The target is cell division protein SepF from unclassified Candidatus Altiarchaeales.

Target sequence: MVWKKLIGKAEEEEEEEEIDIEAYLSELDIREGKIIEREDIVYVKAIDISGEDNLEEVKAELNKNNIVVANVKNILSDKLILREIVDKLKNMCAEIGGDLGRISEYKILVVPSGMRIVHRA

Starting minibinder: GKILRRYKVRRVRINGIEYPPKGTQYLYVDDDDDDDDDDVIIVIEVEPPKGKPKIIIIITDSGIFPLVQEINGEPVPELDPADVEVELEEEEEQ

In silico complex, binder last:
């Protein structure tokens, strides 16, 4: 019993293109597969910063051409440590030619080489 | 219990020009006080016209932060963060 044809289907010109990146990636078989590596997509990773080991993680992600949101909430109460960490992030960006900027009270956006944060003139 | 909000990007306009969204990422950042609202950072990559640099829009509770890919070491100077308009549709929460 199939007559229809086009009444509902052909007139459905409203196409909803919704891509849930997280769900999309989770459906892919990533065992050694390069089938869906989106080399034209820049990924964003959150890293909580408490010490030097976390800075190594940030550097590793920047070397992968990923963007990092560095969360410094855990060190806000120690201004000397916070200053040291921020200075090290600045030096890291200067070495690779990246950029960084504060995007909230305790989140610092760190971008890899070849990307710039646009500031209001 | 944590409630995760999902958003659908309906429209991205930059300097009055419509850019089709290419992909959206959601970054949920917990804090230690275990409240009901996670901080969400919305990352929208848009499809640039041919020969134009890649543009990525970062949206936080503090504002909109555009990122521009450098082409030959020169970023596109016409982007003004104040002229970035993003229309989002919040999906139903459960």
């Amino acid at each position: 019993m199939v007559w229809k044809k086009l009444i509902g289907k052909a007139e459905e010109e409203e196409e909803e293109e919704e891509i849930d990146i997280e769900a999309y990636l989770s459906e892919l078989d990533i065992r050694e597969g390069k089938i869906i590596e989106r080399e034209d997509i820049v990924y964003v990773k959150a890293i909580d910063i408490s010490g030097e080991d976390n800075l190594e993680e940030v550097k590793a992600e920047l070397n992968k051409n990923n963007i990092v949101v560095a969360n410094v909430k855990n060190i806000l109460s120690d201004k000397l440590i916070l200053r040291e960490i921020v200075d090290k992030l600045k030096n890291m960006c200067a070495e690779i030619g990246g950029d960084l900027g504060r995007i909230s009270e305790y989140k610092i956006l760190v971008v890899p080489s070849g990307m710039r944060i646009v500031h209001r003139a | 219990g944590k409630i995760l909000r999902r958003y659908k990007v309906r429209r991205v306009r930059i300097n009055g020009i419509e850019y089709p969204p290419k992909g959206t990422q959601y970054l949920y950042v917990d804090d230690d006080d275990d409240d009901d609202d996670d901080d969400v950072i919305i990352v929208i990559e848009v499809e640039p016209p041919k020969g134009k640099p890649k543009i990525i829009i970062i949206i936080t509770d503090s504002g909109i932060f555009p990122l521009v890919q450098e082409i030959n070491g020169e970023p596109v100077p016409e982007l003004d963060p104040a002229d970035v308009e993003v229309e989002l549709e919040e999906e139903e929460e459960q």

Every structure and every effect on binding here is a computer prediction, not a measurement.

With V29E+K54Q+F65S+D80Y, predicted binding came out far weaker than for the parent, the best design so far. No reliable pose emerged. The binder's V29 had rested against target N71 and K107, K54 had hydrogen-bonded to the backbone of target D40, and F65 had covered target I103. Making two hydrophobic contacts polar may have hurt, but no single swap could be blamed.

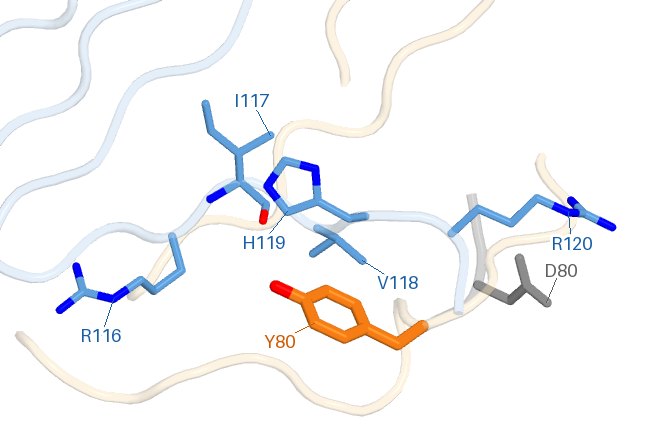
D80Y near target V118 and R120, with the old side chain gray, the new one orange and the target blue. Each close-up shows one of several predicted models, with close polar atoms joined by dashes; the text follows the consensus of the predictions, so the two can differ.

The next round tried E45Q+I58V, and the predicted call was enhanced binding. The binder's Q45 kept the old contact with target I41 and added hydrogen bonds to the backbone of target D40 and V42, while V58 still touched target L109. Unlike glutamate, glutamine can donate hydrogen bonds and carries no charge to repel the target's D40, which may explain the gain. Both swaps were kept.

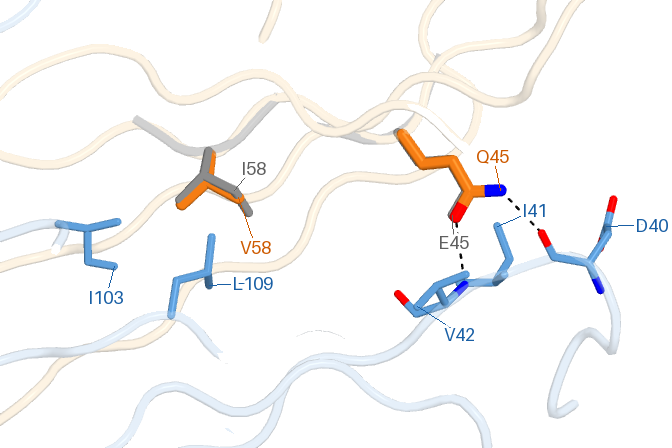
E45Q and I58V with target D40, I41, V42 and L109.

The S62D+L67V+D80T combination left predicted affinity about unchanged. The shorter V67 lost target L109 and I117 but kept V111 and picked up M115. The binder's D62 settled against target S104, and T80 gave up a salt bridge to target R120. The trades apparently balanced, and the parent stayed.

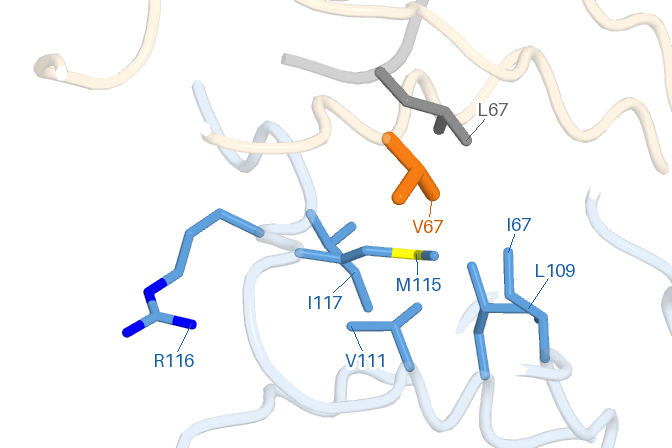
L67V among target L109, V111, M115 and I117.

What I42M+V43I+E90R did to predicted binding was weaken it severely, leaving no trustworthy pose. Of these binder positions, only V43 had steadily touched the target, at V44. Isoleucine may have crowded that spot, though the other swaps could have disturbed the binder's own fold.

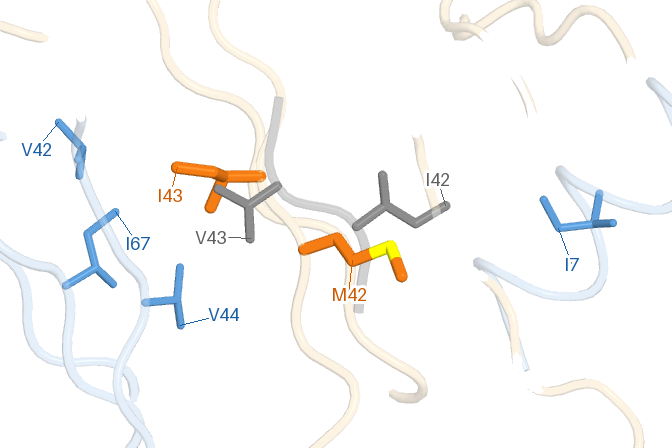
V43I and I42M near target V42, V44 and I67.

The predicted outcome for K2H+Q25F+D36K+V68Y was a large loss, with no dependable complex. The binder's Q25 had hydrogen-bonded to the backbone of target V42 and V44, which a phenylalanine side chain cannot do. Tyrosine also added bulk where the binder's V68 had lain against target V118.

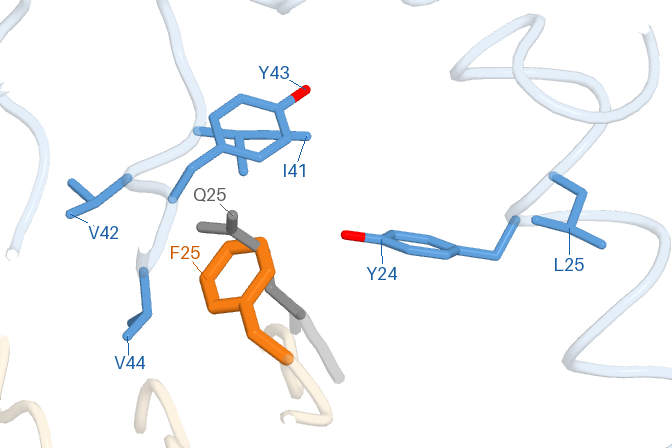
Q25F beside target V42, Y43 and V44.

The binder with K8Y+K22I+V29F+E93I was predicted to outbind the parent, and replaced it. Where V29 had reached only target K107, F29 spread across A46, V69, N71 and K107, suggesting that an aromatic ring filled this patch better. The binder's I22 stayed on target I41 without lysine's salt bridge to target D40, while Y8 and I93 made no lasting contact. The ring was a plausible contributor but was never tested alone.

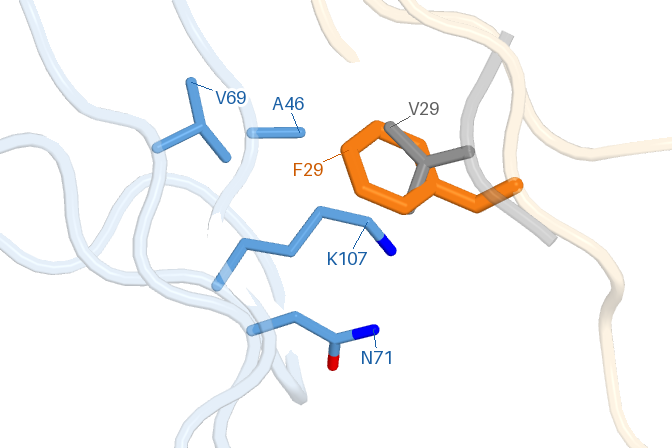
V29F with target A46, V69, N71 and K107.

With Q25E+Q45E+E70K, computed binding came out far weaker, and the pose became unreliable. Both binder glutamines had hydrogen-bonded to the target's backbone, and glutamate probably could not stand in as a donor. E70K also put a positive charge where the binder had formed a salt bridge with target R116.

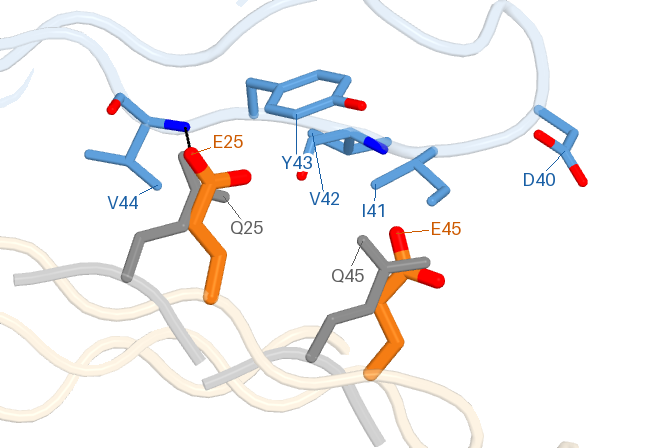
Q25E and Q45E along target D40 through V44.

Next came F29I+S62L+L67V+V68E, which was predicted to reduce binding. The binder's I29 lost target V69, and V67 lost target L109 and I117. L62 touched target S104, and E68 preserved the backbone bond to target R116. Thinner hydrophobic packing may have mattered, although L67V had been tolerated in an earlier combination.

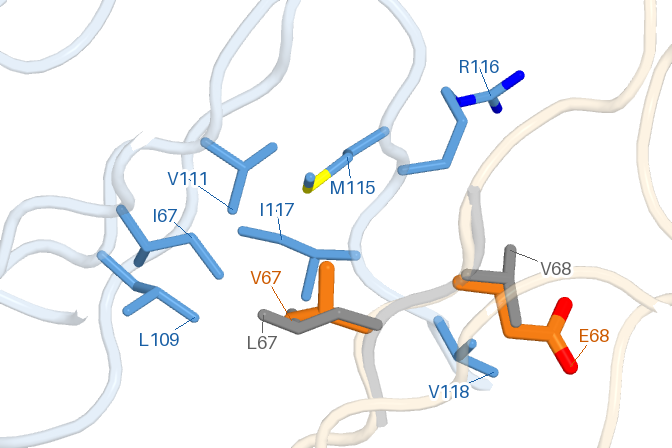
L67V and V68E near target L109, V111, R116 and V118.

The L27D+I41K+P81N+A82I swaps badly compromised predicted affinity. The binder's L27 and I41 had together covered target V44, A46, V69 and K107, and their charged replacements held none of these. N81 let go of target V118, H119 and R120, though I82 reached V118. Charges were probably a poor match for the greasy surface around target V69.

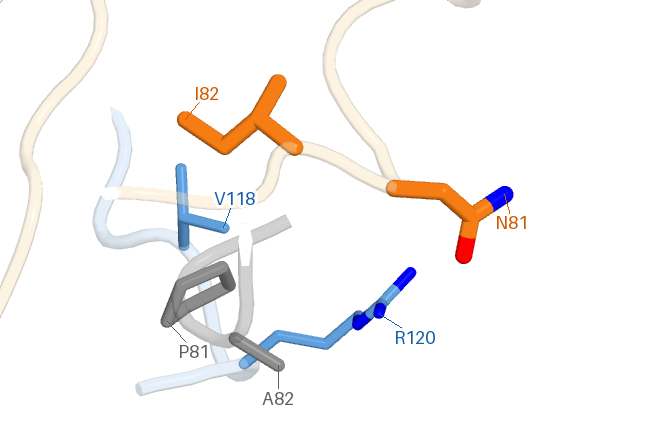
P81N and A82I near target V118 and R120.

What Q25S+D39F+I41V+L79F did in the prediction was weaken binding. The binder's S25 still bonded to the backbone of target V44 but no longer to V42, presumably being too short to span both. F39 traded a salt bridge with target K107 for packing against it and I103, V41 lost target K107, and F79 leaned on target V118. The added rings did not rescue the set.

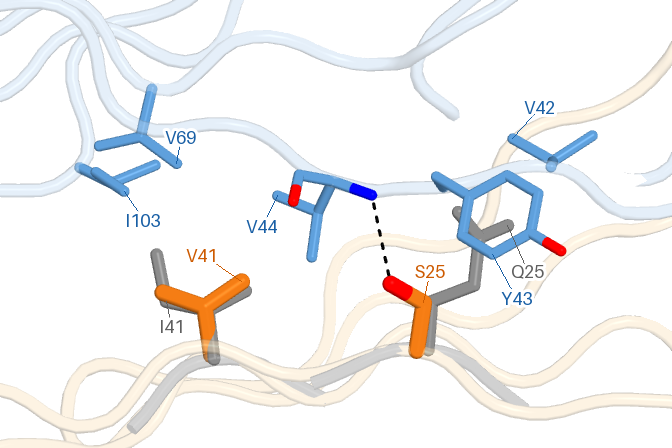
Q25S and I41V with target V42, Y43, V44 and V69.

For G23Q+Q25R+L27M+F65M, the computed outcome was a heavy loss, with no credible pose. Arginine can donate hydrogen bonds but may have been too long to reproduce the binder's Q25 bonds to target V42 and V44. Flexible methionines also replaced the binder's L27 and F65, which had covered target V69 and I103, respectively.

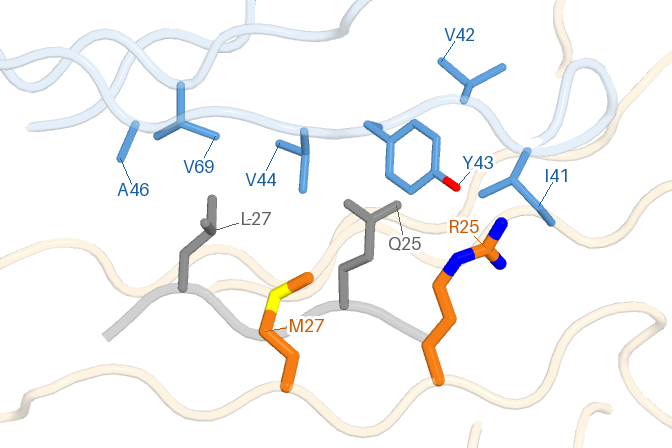
Q25R and L27M near target V42, V44, A46 and V69.

The binder with D38V+K50P+I59V was predicted to outperform the parent and was carried forward. None of these positions steadily touched the target before or after. The pose shifted, bringing the binder's I93 onto target Y24, while its D39 lost the salt bridge to target K107 and its I41 left target V69. The contacts did not clearly explain the gain.

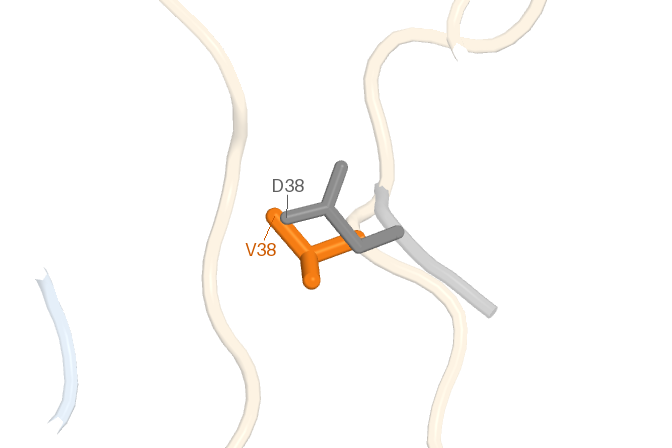
D38V, with no target residue close enough to be drawn.

With I22H+V58M+P66M+L79A, predicted binding came out weaker. The binder's H22 gained a hydrogen bond to target D40 but lost isoleucine's backbone bond to target E37 and its contact with R38. M58 reached target L109, while M66 stopped packing against target V118 and A79 only grazed it. Uncovering that valine may have added to the cost.

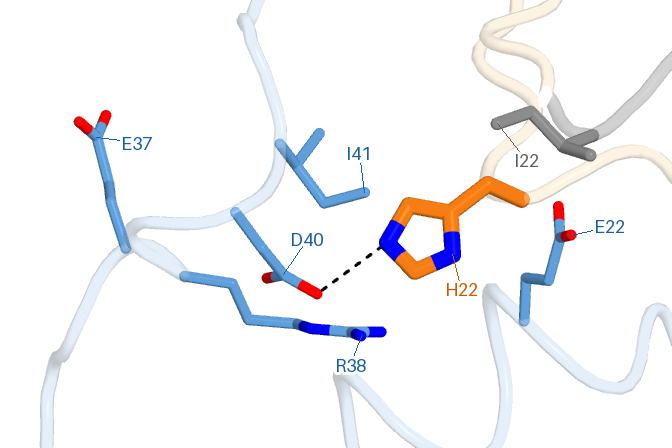
I22H with target E37, R38, D40 and I41.

The following round tested L27V+Q94N, and the predicted call was reduced binding. The binder's V27 held target V44 but fell short of A46 and V69, while N94 only brushed target E15 and E17. The shorter reach of valine seemed the likelier cause, even though the binder's F29 and I41 moved onto target V69.

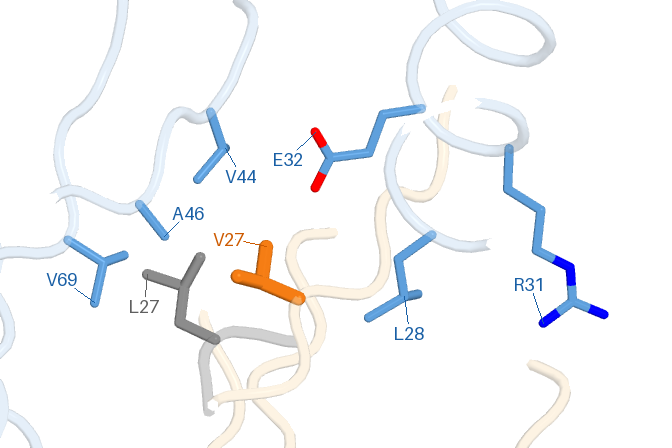
L27V with target V44, A46 and V69.

The I22D+L27I+V43I+E47S set lowered predicted affinity. The binder's D22 lost its hold on target E37, R38 and I41, and S47 dropped a salt bridge to target R38. Like valine, I27 reached only target V44. The binder's I43 still fit against that same residue, so V43I did not by itself rule out a pose.

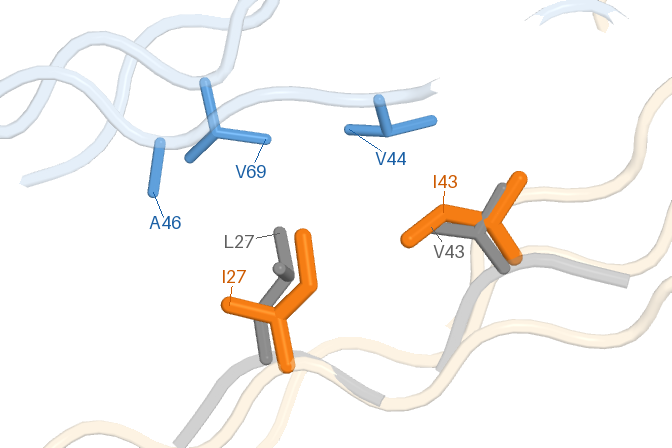
L27I and V43I with target V44, A46 and V69.

What R10K+V76P+Q94N did to predicted binding was leave it about as it was, so the parent stayed. The binder's P76 lay against target R116 as valine had, and K10 and N94 made no steady contact. This pointed further toward L27V as the cause of the earlier loss with L27V+Q94N.

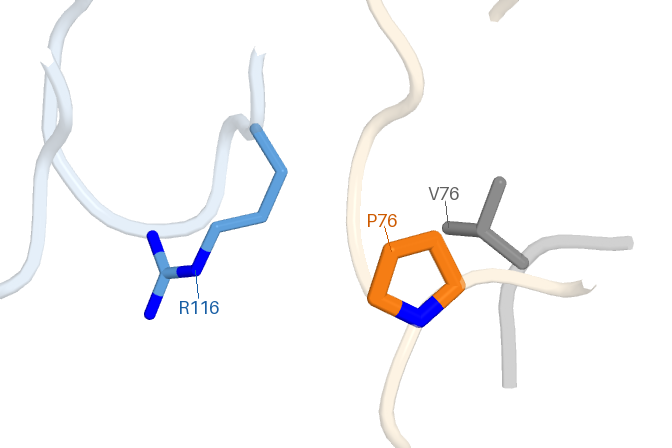
V76P beside target R116.

The predicted outcome for Y26N+L27V+V68I was a wash, and the swaps were not kept. The binder's N26 lost target G33, V27 again touched only target V44, and I68 kept valine's contacts with target R116 and V118. Once more the binder's F29 and I41 covered target V69. Shortening L27 was thus not always costly, though the contacts did not show why.

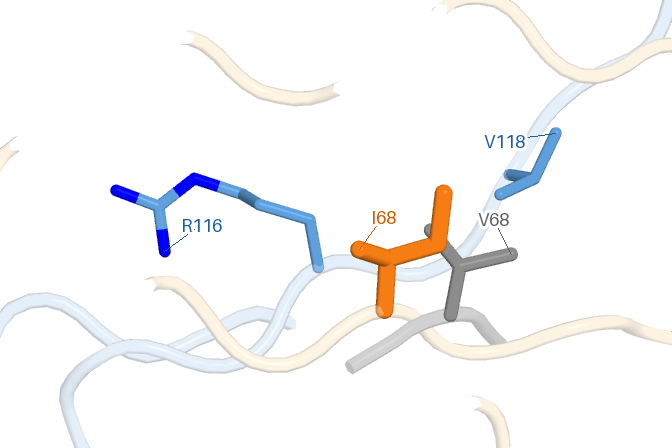
V68I with target R116 and V118.

The binder with R10K+L79F roughly matched the parent in predicted binding and did not replace it. Its K10 made no steady contact, and F79 sat on target V118 as leucine had, so the larger side chain seemed to add little.

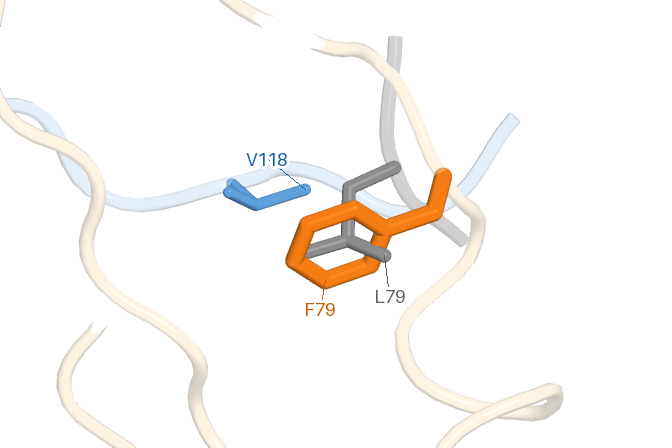
L79F beside target V118.

The best design combined E45Q+I58V, K8Y+K22I+V29F+E93I and D38V+K50P+I59V. It had a confidently modelled interface and was predicted to bind far better than the start.

Final sequence: GKILRRYYVRRVRINGIEYPPIGTQYLYFDDDDDDDDVDVIIVIQVEPPPGKPKIIIVVTDSGIFPLVQEINGEPVPELDPADVEVELEEEEIQ

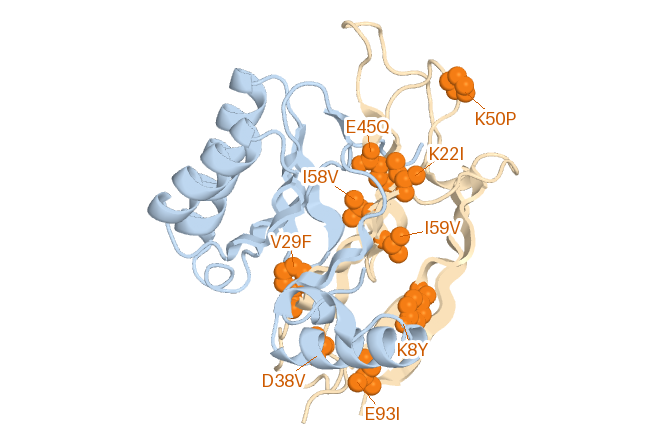
The final complex, with the target pale blue, the binder pale orange and side chains changed from the start as orange spheres.

For this target, the predictions favor neutral hydrogen-bond donors along the backbone of its D40, V42 and V44, supplied by glutamines at binder positions 25 and 45. Every set that replaced either glutamine fared worse, though other swaps always came along. Nearby, the target's V44, A46 and V69 and the side chain of its K107 suit hydrophobic cover, with leucine at binder position 27, phenylalanine at 29, isoleucine at 41 and valine at 43. Isoleucine at binder position 22 covers target I41.

The predictions also favor keeping the binder's P66, V68 and E70 backbone paired with target V118, R116 and G114. Along that stretch, the binder's F65 covers target I103, L67 fills the patch around target L109, V111, M115 and I117, and L79 and P81 flank target V118. At the edges, acidic binder residues 31 to 33 and 47 complement target K107, K73 and R38.

Best avoided, on these predictions, are charges at binder positions 25, 27, 29, 41 and 45, and side chains too large or too short to make the bonds of Q25. Modest hydrophobic changes at binder positions 67, 68, 76 and 79 could be tolerated but brought no predicted gain.